# Mutating a nanobody against an SGNH domain-containing protein

The target is an SGNH domain-containing protein from Strongyloidea.

Target sequence: MFIVVYLLQALPSCIPDCVGTALAFTESGRPLRDIGDKLIIEDDFFARERIYEVEKRCRKCEIIDYFAVLADKEGHYLGYNPENNLMYLDREHHFNRFAKQRLQILYNRLAQEFESSKLFDHHEF

Starting nanobody: QVQLQESGGGLVQAGGSLRLSCTASGRTLILNIMGWFRQAPGKDREFVAAIQLLLGYTDNAGSVKGRFTISRDNAKNTVYLQMNSLKPEDTAVYYCAAGRPYRIKDEESYRYWGQGTQVTVSS

The predicted pose of the binder on its target:
Amino acid sequence: MFIVVYLLQALPSCIPDCVGTALAFTESGRPLRDIGDKLIIEDDFFARERIYEVEKRCRKCEIIDYFAVLADKEGHYLGYNPENNLMYLDREHHFNRFAKQRLQILYNRLAQEFESSKLFDHHEF
Amino acid sequence: QVQLQESGGGLVQAGGSLRLSCTASGRTLILNIMGWFRQAPGKDREFVAAIQLLLGYTDNAGSVKGRFTISRDNAKNTVYLQMNSLKPEDTAVYYCAAGRPYRIKDEESYRYWGQGTQVTVSS
Repeated sequence: MFIVVYLLQALPSCIPDCVGTALAFTESGRPLRDIGDKLIIEDDFFARERIYEVEKRCRKCEIIDYFAVLADKEGHYLGYNPENNLMYLDREHHFNRFAKQRLQILYNRLAQEFESSKLFDHHEF
Repeated sequence: QVQLQESGGGLVQAGGSLRLSCTASGRTLILNIMGWFRQAPGKDREFVAAIQLLLGYTDNAGSVKGRFTISRDNAKNTVYLQMNSLKPEDTAVYYCAAGRPYRIKDEESYRYWGQGTQVTVSS
């Protein structure tokens, strides 16, 4: 009998009013991808390292990292998809439907791995 | 707790082809990227190719671009490296690696490594 604990890995924060900044940038007629990495703050380094340290010490822990489905071709999280220029966040910094569609890919994989493992996890709630 | 197992290495004449396979087992849900590195005798290990497992993006080192193709079969937790137009300088031990999609050409981004498989290309 065992329990699996899922640890959510950190993402860079969006700048204040990143939606407003993105809209203002695109009003010039340039595609959002030209903004590069200017919509995010690279503030996730220490949090990511802490999560890795917890995972090293926890045999029941698994890391869920949204970079797997939100990163660009070079492995960077930009807060938007540079191929279609769609934001991942709304004005309240919550994932919008475009981000949630990509997150579903990751959660479908997690559900499949759980079923295939045939591990029985006793969740009392 | 991911284990990687390479296969498909061997001896081949220059101009020939080989297909390497790498199968991941264990708690594979944490894997975001898989790739290949190689190490020739007396040289540092170098990046060959990588694939982002869920998104399908690939990247190849310049020295193998156009000759090597990385692909995946997620149902089998397996990635493949198709190596065509092989040259003697491709002789190396090829290592499968798996990890996160952060700085995908940097070997420090890969947490799990296979044992390696020898590829020898004769003149």

Every structure and binding outcome here is a computational prediction, not an experimental measurement.

Candidate 1. L54K/L55F replaces two binder leucines in CDR2. Both rest on target V69, and L54 also meets target L106. Once these mutations are made, the binder is predicted to grip more loosely than the incumbent, here the starting design. No reliable pose emerges. A charge beside hydrophobic residues may be costly, but the larger phenylalanine could also be responsible.

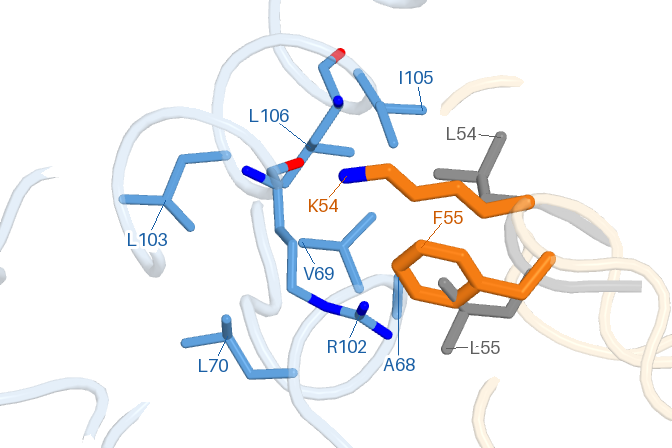
L54K/L55F laid onto the earlier pose near target V69 and L106, with old side chains gray, new ones orange and target residues blue. Each close-up shows one of several predicted models, with close polar atoms joined by dashes; the text counts only contacts that most of the models share.

Candidate 2. L54I reshapes the leucine lying against target V69 and L106. The takeaway is that predicted binding holds steady, so the incumbent stays. Isoleucine keeps target V69 and trades L106 for R109, while binder R27 stops packing against target E62. A similarly sized hydrophobic residue seems acceptable here.

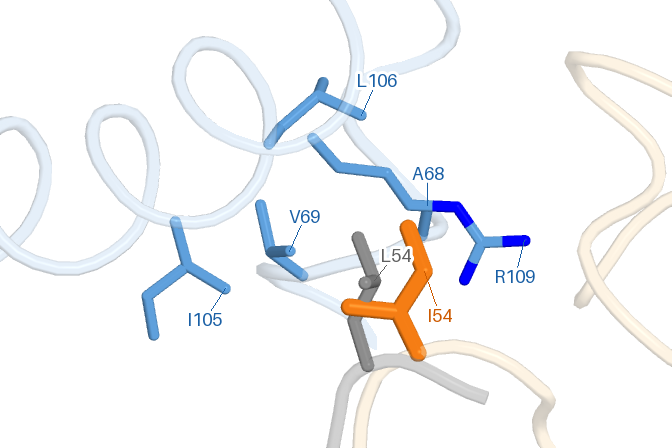
L54I beside target V69, L106 and R109.

Candidate 3. Y57W/R100F changes CDR2 and CDR3 together. Binder Y57 touches target D72, K73 and E83, hydrogen-bonding to the last; binder R100 packs against and hydrogen-bonds to target Y52, near the like-charged R48. On assessment, the modelled binder underperforms the incumbent. Its placement is uncertain, but losing polar interactions may outweigh any relief from charge repulsion.

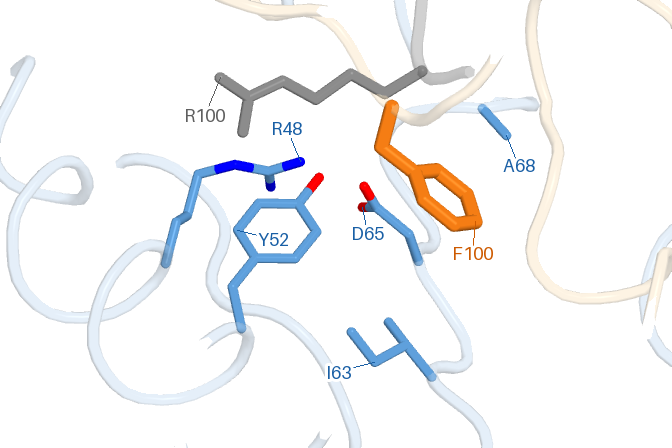
R100F near target R48 and Y52.

Candidate 4. I104L alters a CDR3 residue that only grazes target K73. Against the incumbent, predicted binding is stronger, and the mutation carries forward. Leucine also just grazes K73, so local contacts do not explain the gain. Elsewhere, binder L55 reaches target R102 and binder R100 forms a salt bridge with target E55, while binder R27, Y102 and R111 lose packing. The benefit may come from this resettling.

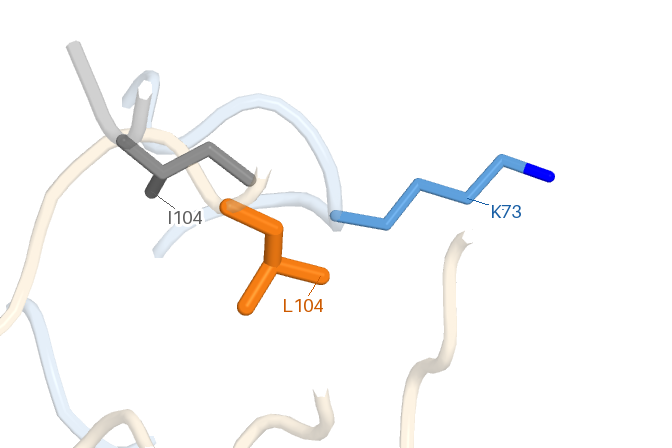
I104L beside target K73.

Candidate 5. Y57Q removes the ring that lies against target D72, K73 and E83, along with its hydrogen bond to E83. The predicted verdict is an impaired binder, so Y57 stays. Glutamine only brushes target K73 and E83, suggesting that this flexible polar side chain replaces the tyrosine's packing poorly.

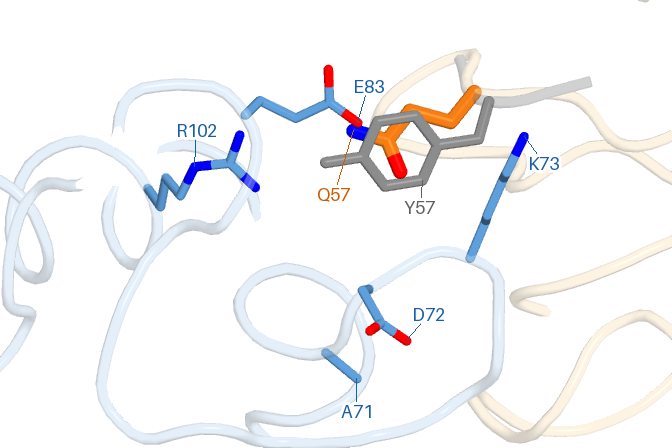
Y57Q near target D72, K73 and E83.

Candidate 6. L55Y/Y102K replaces a leucine nestled against target V69 and R102 and a tyrosine that skims target G75. All told, the variant is predicted to bind far more weakly and is dropped. It has no dependable pose. Crowding at binder position 55 is plausible, though the new lysine's effect cannot be separated from it.

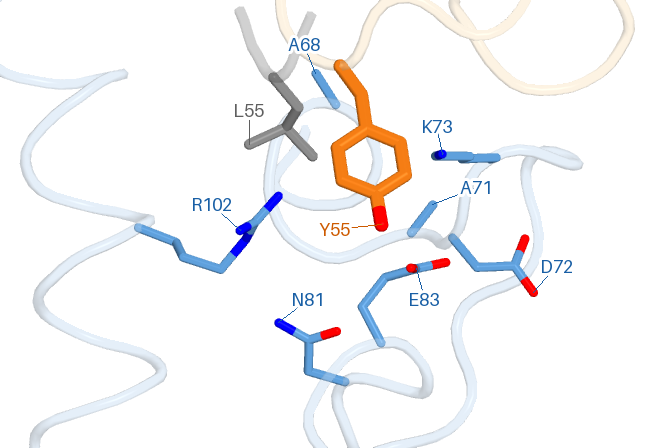
L55Y near target A71, D72 and R102.

Candidate 7. L54M/L55F changes both leucines on target V69. In the incumbent, L54 also meets target L106 and R109, and L55 meets target R102. With these mutations in place, the expected grip is far looser, so the leucines remain. The new contacts are unresolved, but since both replacements are hydrophobic, shape probably matters as well as greasiness.

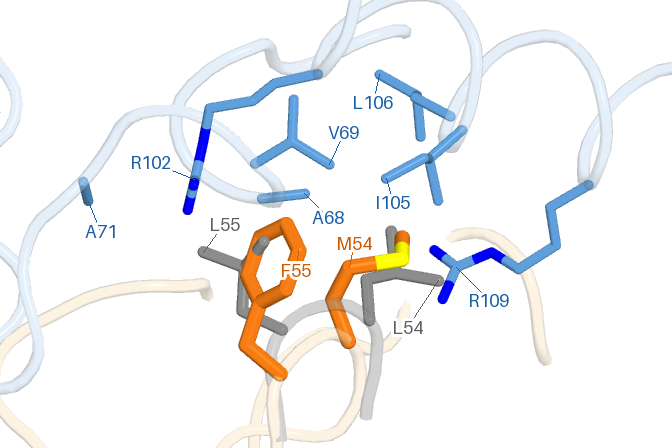
L54M/L55F among target V69, R102, L106 and R109.

Candidate 8. L54V/L104Y shortens the side chain on target V69, L106 and R109 and enlarges the one at the edge of target K73. The upshot is that predicted binding deteriorates sharply, and neither mutation is kept. No trustworthy pose is available to explain it. Valine may fall short of its partners, tyrosine may not fit, or both.

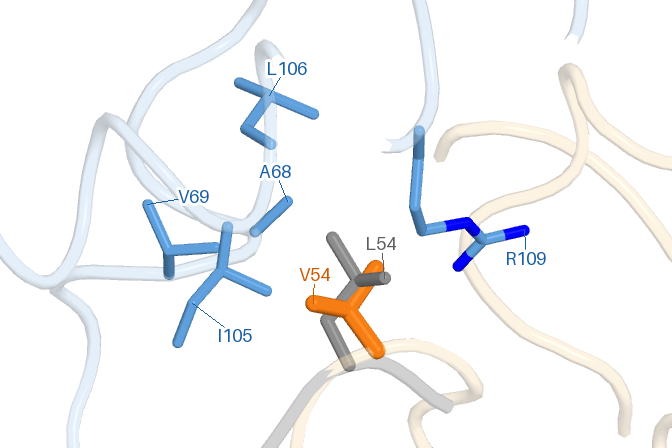
L54V facing target V69, L106 and R109.

Candidate 9. I30S puts a small polar residue at a CDR1 position that hardly reaches target E62. In the computed comparison, the binder performs like the incumbent, which stays. Serine is equally peripheral. Binder R27 exchanges its salt bridge with target E55 for a hydrogen bond to the target R59 backbone, and binder L55 loses target R102. The isoleucine apparently contributes little.

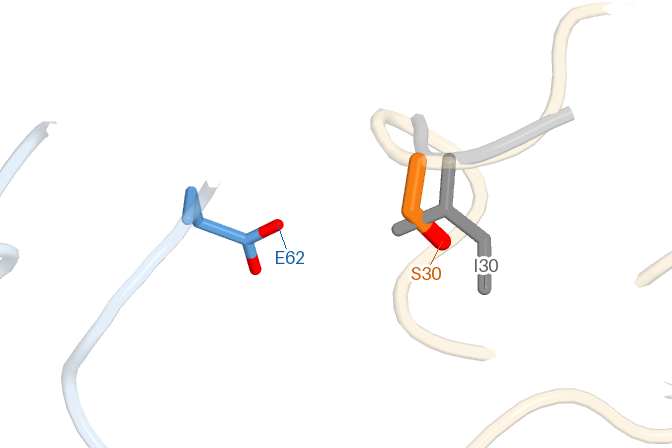
I30S beside target E62.

Candidate 10. L29I/L55G changes the branching of a CDR1 leucine seated on target E62, L110 and E113, and removes the side chain on target V69 and R102. Next to the incumbent, this pair is predicted to be much weaker and is discarded. Its pose is unreliable. Glycine likely gives up packing and loosens CDR2, although L29I may contribute too.

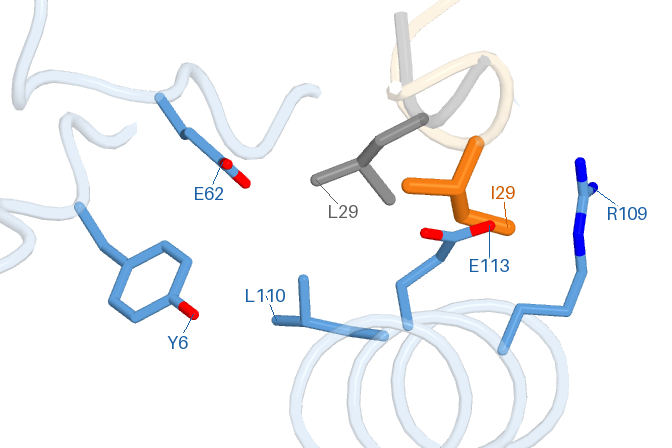
L29I near target E62, L110 and E113.

Candidate 11. Y102T/R103A shrinks two CDR3 residues in glancing contact with target G75 and E74, respectively. The computed verdict is an improved binder, which becomes the incumbent. Threonine still only skims G75, but alanine now sits against E74. Trimming bulky side chains may let the loop settle closer, though neither mutation can take sole credit.

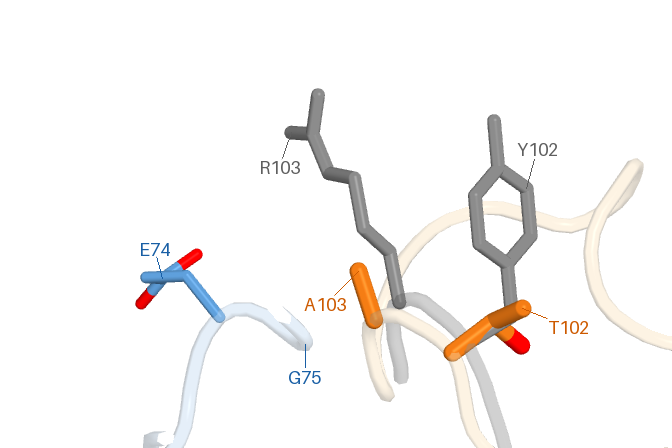
Y102T/R103A beside target E74 and G75.

Candidate 12. L31I changes a CDR1 residue that makes a backbone hydrogen bond with target R109. Overall, the variant is expected to bind no differently and is not adopted. Isoleucine only brushes R109, binder L29 leaves target E62, and binder N32 loses its hydrogen bond to the target A68 backbone. These contacts may count for little here.

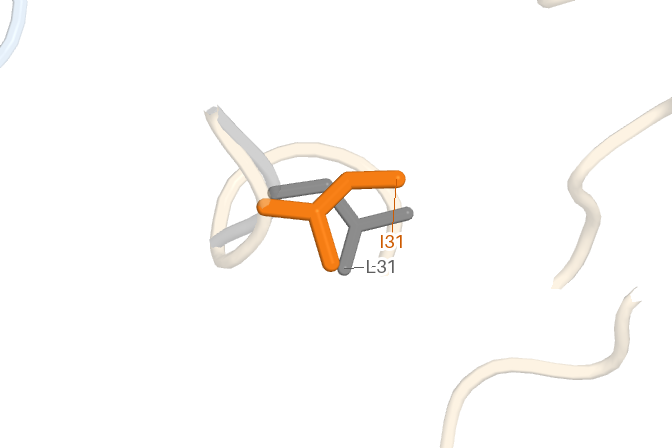
L31I, with no target residue close enough to draw.

Candidate 13. Y57T/E107I replaces a tyrosine that now rests on target K73 and hydrogen-bonds to target R102, plus a CDR3 glutamate with no lasting target contact. Once both are changed, the binder is predicted to grip more tightly, and the pair carries forward. Threonine retains the K73 packing, while isoleucine finds no steady partner. Binder L104 now packs against target K73 and forms a backbone-to-backbone hydrogen bond with it. Binder Q52 shifts its hydrogen bond from the backbone of target A68 to that of D72, while binder N32 and P101 lose contacts with target A68 and F67. Compact threonine may suit this target loop better than glutamine did, but E107I could be acting indirectly.

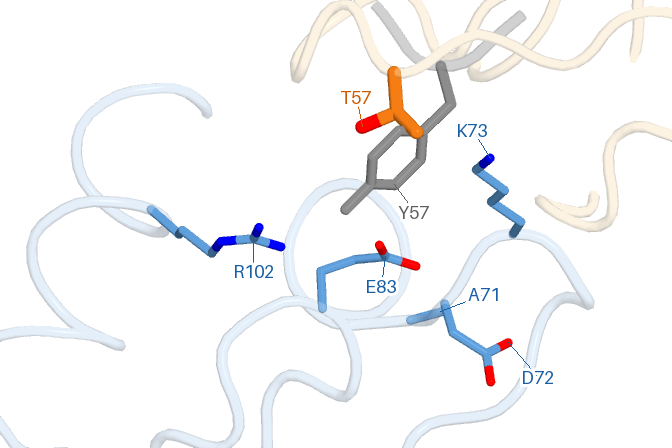
Y57T near target D72, K73 and R102.

Candidate 14. L53V/P101G alters a CDR2 and a CDR3 residue, neither in steady contact with the target. Here, predicted binding deteriorates, and the incumbent stands. Valine grazes target R109 and glycine has no stable partner. Binder T102 gains target A71, but binder Q52 loses its hydrogen bond to target D72. The original residues may help hold the loops in shape, as rigid proline often does.

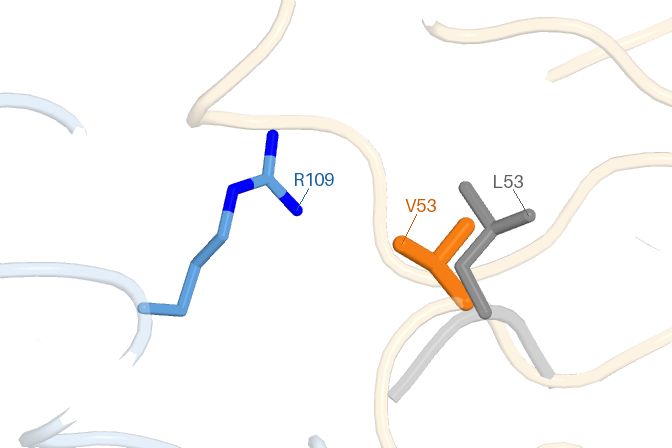
L53V beside target R109.

Candidate 15. R100K keeps the positive charge of a residue that lies on target Y52 and forms a salt bridge with target E55. When modelled, the binder falls far short of the incumbent, so arginine stays. Lysine scarcely reaches Y52 and makes no salt bridge. Binder L29 also loses target E62, while binder Q52 gains packing against target K73. Arginine's longer reach and flat guanidinium group probably let it engage the ring and the acid at once.

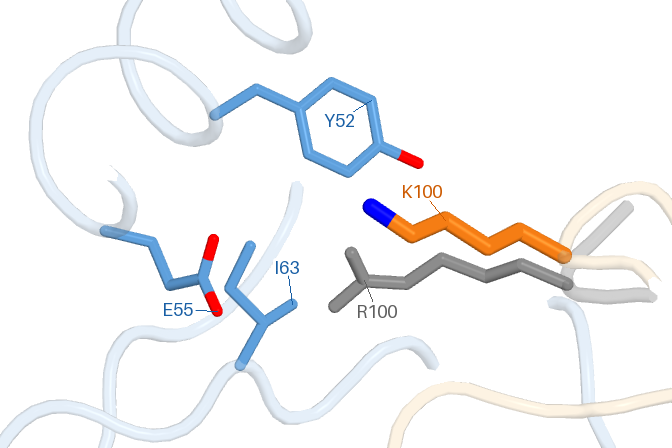
R100K near target Y52 and E55.

Candidate 16. L29Y/L54F introduces aromatic rings where binder L29 meets target E62, R109, L110 and E113 and binder L54 meets target V69, L106 and R109. Compared with the incumbent, predicted binding is far weaker, and the pair is dropped. Tyrosine hydrogen-bonds to target E62 and keeps E113, but loses R109 and L110. Phenylalanine adds target A68, while binder Q52 loses its bond to target D72. Despite the new contacts, one or both rings may be too bulky for a close fit.

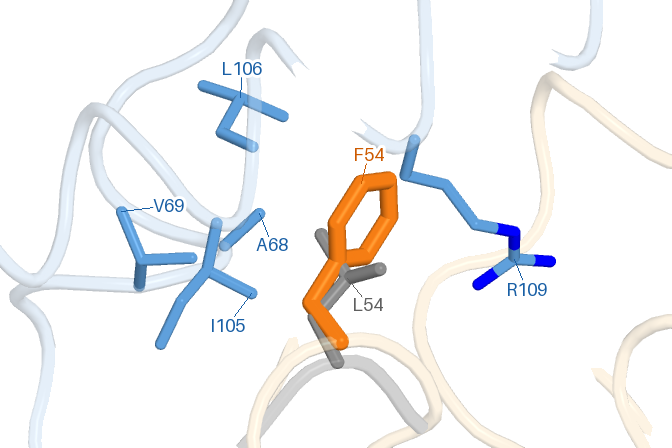
L54F among target A68, V69, L106 and R109.

The best design overall is candidate 13, which carries Y57T/Y102T/R103A/I104L/E107I. It is predicted to bind far better than the starting nanobody, with moderate confidence in the modelled interface.

Final nanobody: QVQLQESGGGLVQAGGSLRLSCTASGRTLILNIMGWFRQAPGKDREFVAAIQLLLGTTDNAGSVKGRFTISRDNAKNTVYLQMNSLKPEDTAVYYCAAGRPTALKDIESYRYWGQGTQVTVSS

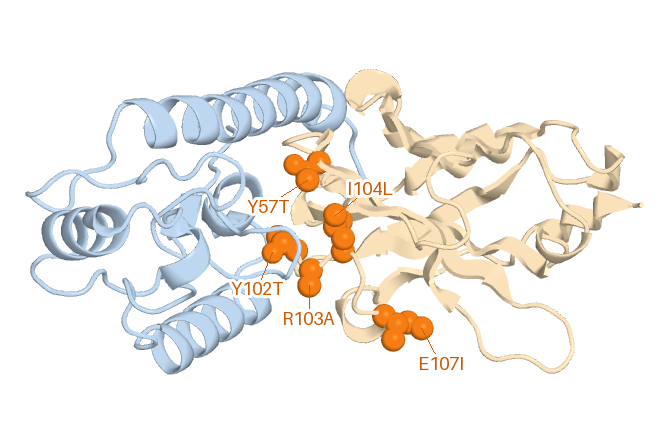
The final complex, with the target pale blue, the binder pale orange and side chains that differ from the start as orange spheres.

For this target, the predictions favor medium-sized aliphatic side chains against the helices: binder L29 on target L110 and its neighbors, and binder L54 and L55 around target V69. Isoleucine is tolerated at 54. Every candidate that changes 29 or 55 fares worse, although all carry a second mutation. Binder position 100 calls for arginine to engage target Y52 and E55, and binder R27 adds salt bridges to target E55 and E62.

Along the target's D72 to G75 loop, the predictions favor compact residues and backbone hydrogen bonds. That means binder T57, T102 and A103, each introduced as part of a pair, with binder Q52 and L104 bonding to the target backbone. Binder positions 30 and 31 tolerate the substitutions tried. The binder changes to avoid are lysine at 100, glutamine at 57 and, on the less direct evidence of paired mutations, aromatic rings at 29, 54 or 55 and glycine at 55 or 101.